Client: The target is a bacterial carboxymuconolactone decarboxylase-like domain-containing protein: MTQDARPSGASIRQRVFGEANVQRKAPGDPFLAPFFETAIEHVWGGVWNRPGLELKYRSLVVVSVLAAIGQNEELKTHLRGALNLGWTADELREALLQISGYAGFPAAHEALRVLSEIVTQR

The starting nanobody is: QLQLVESGGGLVQAGGSMRLSCAASRNDNFIPVGWHRQAPGKQRELVAKINYENADYADSVKGRFTISRDNTKNTVYLQMNSLKVEDTAVYYCAARVATNKPDYWGQGTQVTVSS

The predicted pose of the binder on its target:
Amino acid sequence: MTQDARPSGASIRQRVFGEANVQRKAPGDPFLAPFFETAIEHVWGGVWNRPGLELKYRSLVVVSVLAAIGQNEELKTHLRGALNLGWTADELREALLQISGYAGFPAAHEALRVLSEIVTQR
Amino acid sequence: QLQLVESGGGLVQAGGSMRLSCAASRNDNFIPVGWHRQAPGKQRELVAKINYENADYADSVKGRFTISRDNTKNTVYLQMNSLKVEDTAVYYCAARVATNKPDYWGQGTQVTVSS
Repeated sequence: MTQDARPSGASIRQRVFGEANVQRKAPGDPFLAPFFETAIEHVWGGVWNRPGLELKYRSLVVVSVLAAIGQNEELKTHLRGALNLGWTADELREALLQISGYAGFPAAHEALRVLSEIVTQR
Repeated sequence: QLQLVESGGGLVQAGGSMRLSCAASRNDNFIPVGWHRQAPGKQRELVAKINYENADYADSVKGRFTISRDNTKNTVYLQMNSLKVEDTAVYYCAARVATNKPDYWGQGTQVTVSS
């Protein structure tokens, strides 16, 4: 059996967000444990680890969706993940500009502000 | 327009340590940067890269080399520990700004590991 043909959901999540960041956020609310277990298994282990699209491009889809629906805290986390996967700030700026025609200027503006905060944090 | 300047190379005995620096001419926050090396008669190979906070390493240097970034100095470092004669090479830093491959390169710094 080729069990090791695809990496675990936890290892994918660590690849995207970075080992140190995953460690700092490890403690969780026990009430939410079933939710986080489901997310590790289904989202990361079931979708992110699929071979048909590279992690970098999966992250761009995720950033685009989160920007369009206004989930700015999750967007911030995933923009950092996209940078970790090798997107440049300029490329992400172009991606967020691209959603303006489909999700509206206010959503694009907020998403660009979040990106700006990440890359200009000084 | 982006200029990369390596420093820190030189001669070191096997088992020793050395830190290379790659200073960038401008503050391009979080651009992907990699260290490559070319030994005599060999192809240039990626040794380590850093994308924002994520570092990746060639198998031959895992556990011995550490790449890091100091954004206040616009500088990326390569800490090389437990050096081996096989690590002898010219080390280049490279950045990817506008393409899917590195599009800015430093001049290179020689690292020589003697037995």

How does it sit?

Consultant: Structures and binding changes here are all computed, not measured. Numbering is sequential along each chain. In CDR1, Asn29 and Phe30 touch target Val119. In CDR2, Asn51 through Asn54 gather around target Asn84, while Asp56 pairs with target Arg15. CDR3's Arg96 forms a salt bridge with target Glu91.

Client: What does D28I/T99S/K101E do?

Consultant: These CDR1 and CDR3 positions have no lasting target contact. Predicted binding is much stronger, making this variant the incumbent. The new residues also stay clear, but binder Phe30 gains target Leu83, Ile118 and a backbone hydrogen bond with Ala89, while some other contacts lapse. The loops may settle differently; no single mutation can be credited.

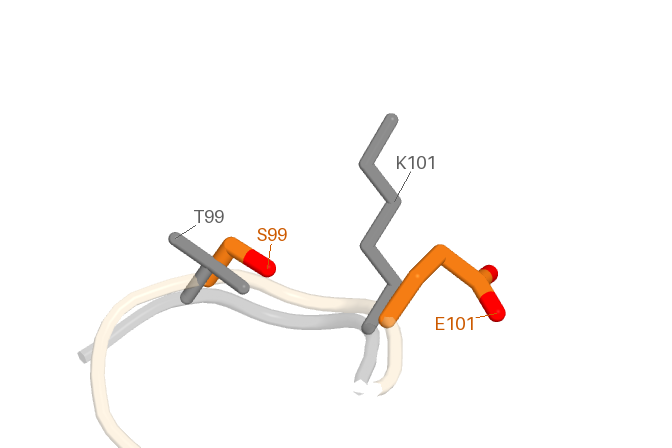
T99S/K101E, with no target residue near enough to draw; close-ups show old side chains gray, new ones orange and target residues blue. Only one of the repeated predictions is pictured each time, with dashes for its possible hydrogen bonds; the text counts only contacts that most of the models share.

Client: And I31L/N54P/V97Y?

Consultant: Binder Ile31 rests on target Thr88, which binder Val97 grazes; binder Asn54 hydrogen-bonds to the target backbone at Arg15 and Asn84. The variant is predicted to impair binding severely and has no reliable placement. Proline cannot donate those bonds, which may contribute.

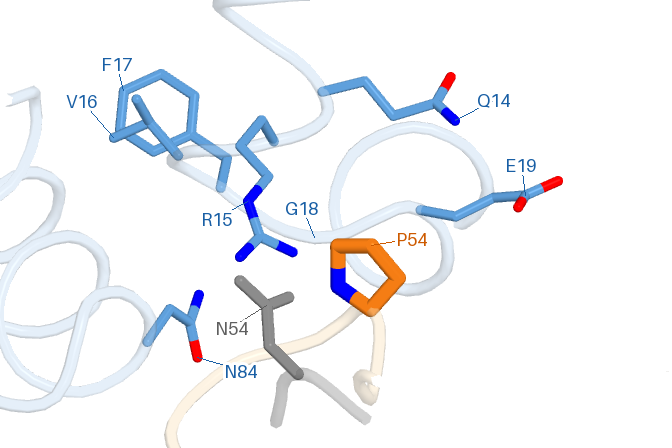
N54P overlaid on the incumbent's pose, near target Arg15 and Asn84.

Client: What about N54S/D56S/R96K?

Consultant: Besides binder Asn54, this replaces the partners of target Arg15 and Glu91. Predicted binding is weaker. Ser54 still touches target Asn84, but the original hydrogen bonds and salt bridges disappear, probably for lack of reach. New bonds elsewhere apparently cannot compensate.

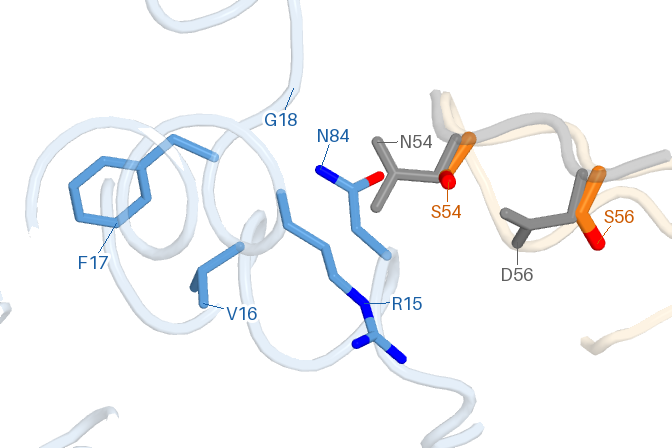
N54S/D56S beside target Arg15 and Asn84.

Client: How does A55K/E101K fare?

Consultant: Neither binder residue, in CDR2 and CDR3 respectively, steadily touches the target. The pair is predicted to improve binding and joins the incumbent. Neither lysine makes steady contact, binder Lys49 approaches the like-charged target Arg15, and binder Glu53 loses a salt bridge to target Arg24. These contacts do not explain the gain.

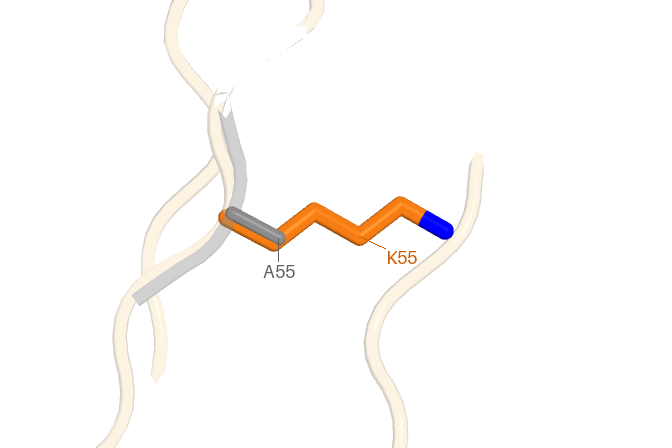
A55K, with no target residue within drawing range.

Client: What happens with F30Q/P32S/N51D?

Consultant: Binder Phe30 lies against target Leu83, Ala89, Ile118 and Val119; binder Pro32 and Asn51 meet target Gly86. Predicted binding is far weaker, with no dependable pose. Polar glutamine probably suits the phenylalanine's hydrophobic patch poorly, though the other mutations may matter too.

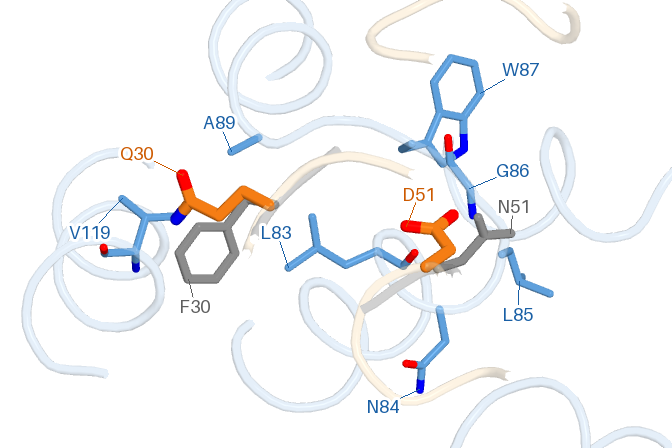
F30Q/N51D overlaid on the incumbent's pose, near target Leu83, Asn84 and Val119.

Client: And E53Q/K55P/S99T?

Consultant: Of these binder residues, only Glu53 engages, hydrogen-bonding to target Asn21 and, through its own backbone, target Asn84. The combination is predicted to impair binding greatly, leaving the placement uncertain. Proline might distort CDR2 even from a position without contacts.

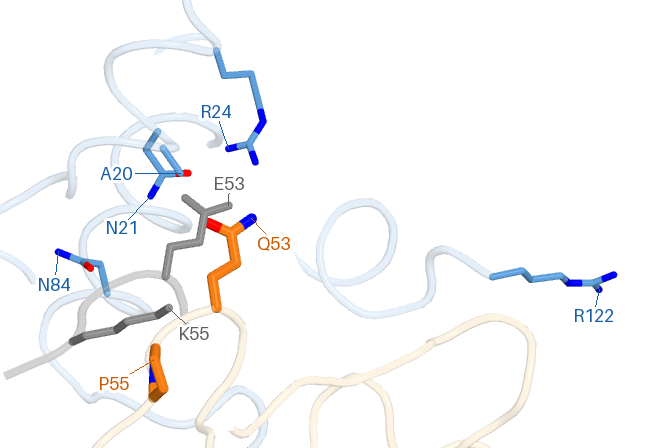
E53Q/K55P with target Asn21, Arg24 and Asn84.

Client: What of F30S/Y52E?

Consultant: Binder Phe30 covers the hydrophobic patch, and Tyr52 leans on target Arg80, Leu83 and Asn84. Much weaker binding is predicted, without a trustworthy pose. Losing both rings probably removes packing that a possible charge pair with target Arg80 cannot replace.

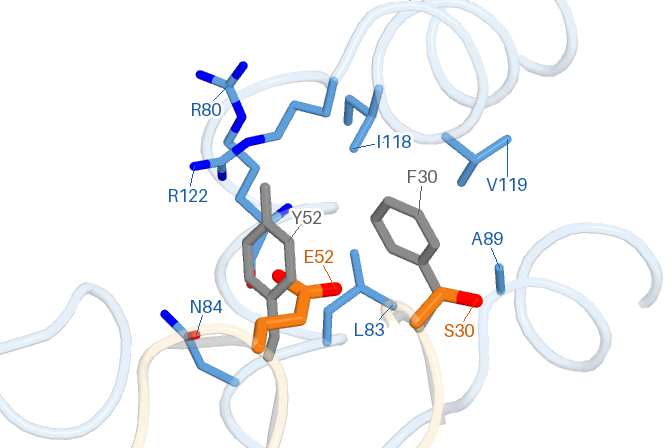
F30S/Y52E overlaid on the incumbent's pose, against target Arg80, Leu83 and Val119.

Client: How about F30A/E53Q/K55P?

Consultant: This changes the binder's ring on the patch, its partner for target Asn21, and noncontacting Lys55. Predicted binding is far weaker. Binder Gln53 keeps the hydrogen bonds, while Ala30 keeps its backbone bond but loses packing against target Ala89 and Ile118. Reduced burial, proline strain or both could be responsible.

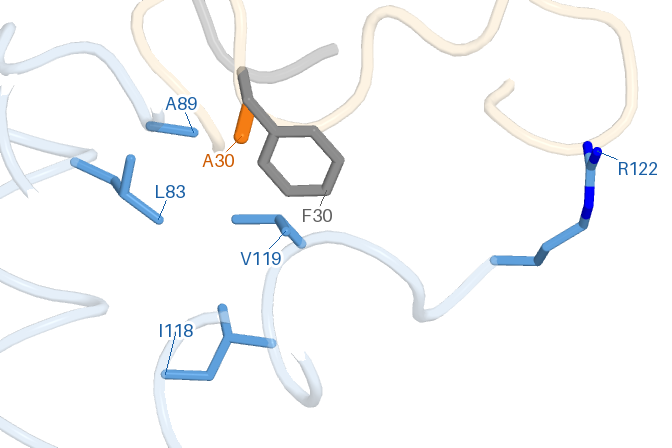
F30A facing target Leu83, Ala89, Ile118 and Val119.

Client: And F30L/P32L?

Consultant: These CDR1 residues contact the hydrophobic patch and target Gly86, respectively. The leucines are predicted to impair binding sharply, and no clear pose emerges. Shape may matter as well as hydrophobicity, since leucine offers neither a flat ring nor proline's rigidity.

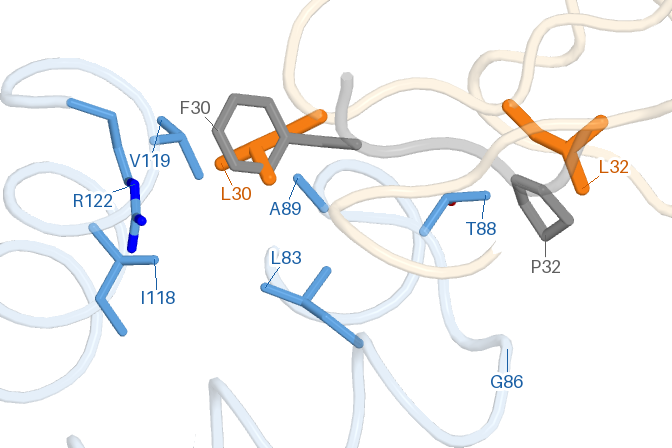
F30L/P32L near target Leu83, Gly86 and Val119.

Client: What does N54Y/R96A do?

Consultant: Binder Asn54 bonds to the target backbone; binder Arg96 engages target Gly86 and Glu91. Predicted binding is much weaker, with the arrangement unresolved. Tyrosine may crowd the site, and alanine cannot supply arginine's polar bonds.

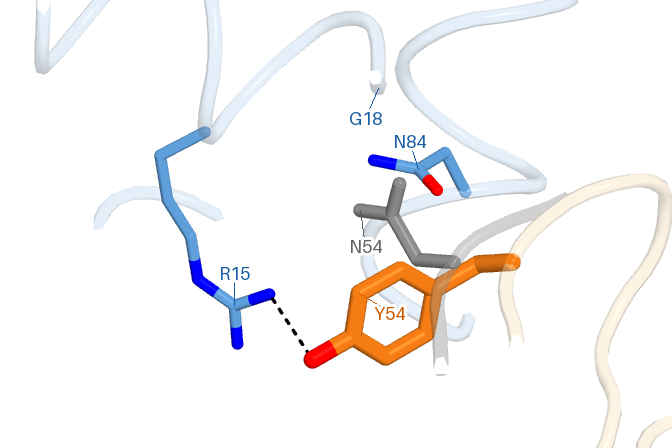
N54Y among target Arg15, Gly18 and Asn84.

Client: What about F30L/E53R/R96H?

Consultant: The original residues meet the target's hydrophobic patch, Asn21 and Glu91, respectively. This variant is predicted to impair binding heavily and lacks a credible pose. Poorer packing and a lost salt bridge are plausible causes.

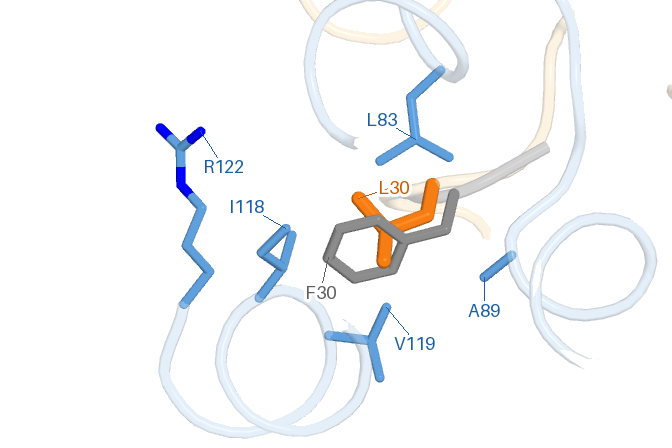
F30L overlaid on the incumbent's pose, beside target Leu83, Ile118 and Val119.

Client: And Y52E/D56E?

Consultant: Binder Tyr52 lies along the target helix bearing Leu83, and binder Asp56 pairs with target Arg15. Far weaker binding is predicted, with no settled placement. Since D56E preserves charge, losing the ring seems the likelier cause, though added length could also hurt.

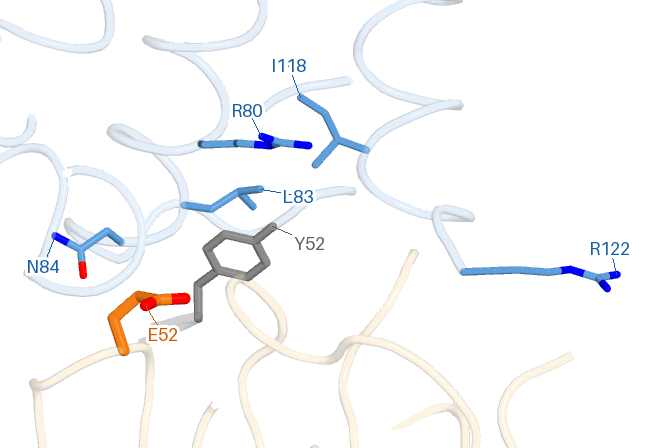
Y52E against target Arg80, Leu83 and Asn84.

Client: How does I28V/E53I fare?

Consultant: Binder Ile28 has no steady contact, while Glu53 bonds to target Asn21 and Asn84. Predicted binding is essentially unchanged, so the incumbent stays. Binder Ile53 loses target Asn21 but keeps its backbone bond to target Asn84, suggesting the glutamate side chain is dispensable.

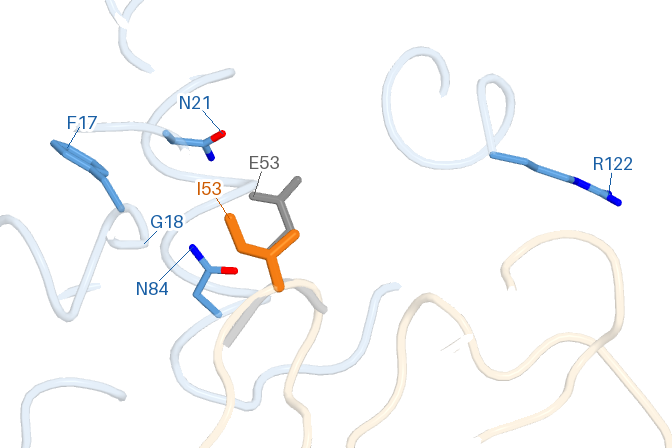
E53I near target Asn21 and Asn84.

Client: What happens with N51F/Y52T/D56N?

Consultant: In CDR2, Asn51 and Tyr52 both touch target Asn84, and Asp56 pairs with target Arg15. Predicted binding is much weaker, and the pose is unreliable. Crowding, reduced packing and the missing negative charge could each contribute.

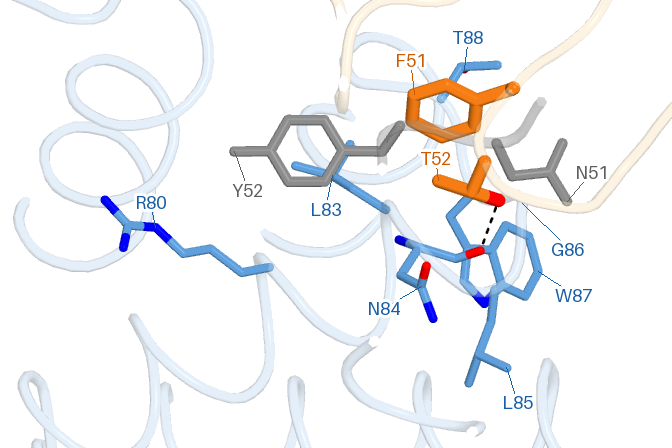
N51F/Y52T with target Arg80, Leu83, Asn84 and Gly86.

Client: And F30Y/E53W?

Consultant: Binder Phe30 occupies the hydrophobic patch, and Glu53 reaches target Asn21. The pair is predicted to impair binding. Binder Tyr30 gains target Arg122 and a hydrogen bond to target Val119's backbone but loses target Ile118; binder Trp53 rests on target Asn21 and Arg80. The hydroxyl may displace the ring, or tryptophan may be too bulky.

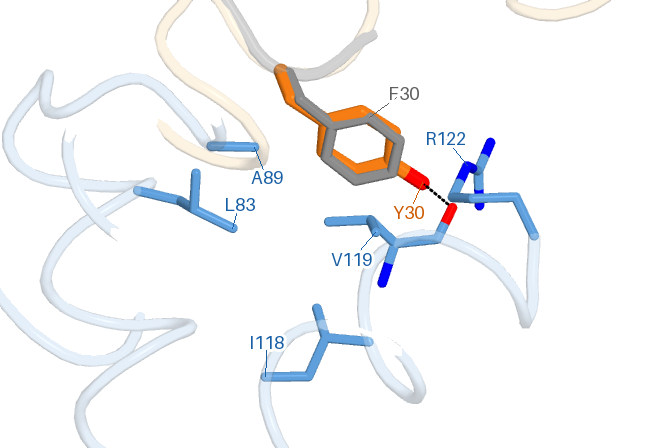
F30Y beside target Ile118, Val119 and Arg122.

Client: What of N51K/V97L?

Consultant: Binder Asn51 sits against target Asn84 and Gly86, while Val97 brushes target Thr88 and Glu91. Predicted binding is far weaker. Binder Lys51 keeps that packing but brings positive charge near target Arg15, a plausible penalty. Binder Arg96 also loses its bond to target Gly86, although binder Ser99 gains bonds to target Lys56 and Glu91.

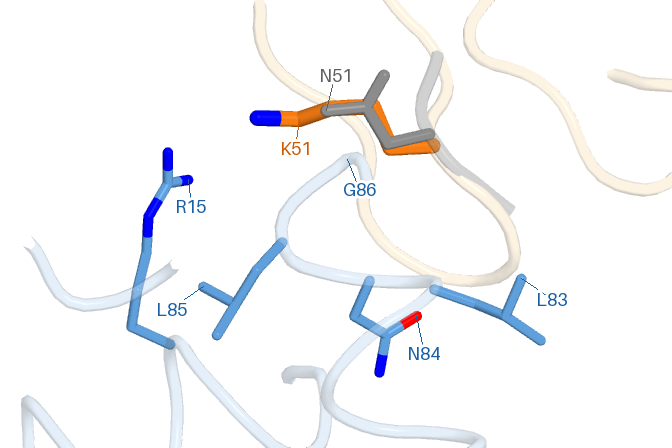
N51K near target Arg15, Asn84 and Gly86.

Client: Which design is best overall?

Consultant: The incumbent, carrying D28I/A55K/T99S relative to the start: QLQLVESGGGLVQAGGSMRLSCAASRNINFIPVGWHRQAPGKQRELVAKINYENKDYADSVKGRFTISRDNTKNTVYLQMNSLKVEDTAVYYCAARVASNKPDYWGQGTQVTVSS

Its predicted binding is much stronger than the start's, with moderate confidence in the interface. None of those mutations makes steady target contact, so their effect is presumably indirect.

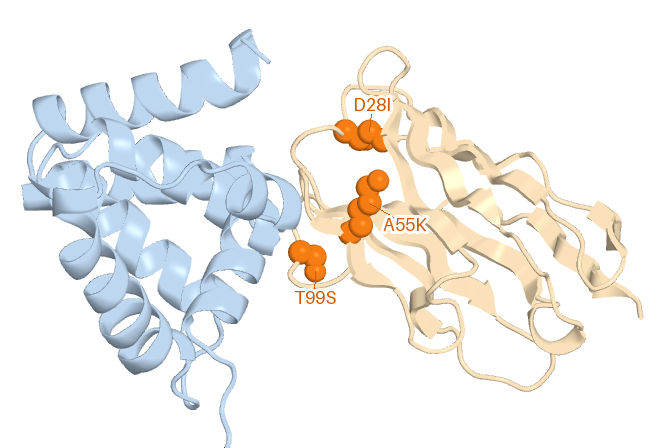
The final complex, target pale blue and binder pale orange, with side chains differing from the start as orange spheres.

Client: What does this target want from a binder?

Consultant: The predictions favor binder Phe30 on the target's Leu83, Ala89, Ile118 and Val119 patch, and binder Tyr52 against target Arg80, Leu83 and Asn84. They favor compact, neutral asparagines at binder positions 51 and 54 around target Asn84, with binder Asp56 and Arg96 opposite target Arg15 and Glu91. Binder position 53 appears to contribute mainly its backbone.

They disfavor replacing the binder's contacting aromatic rings, putting proline at 54 or 55, or adding positive charge at 51. Because every variant combines mutations, each of these preferences remains an inference.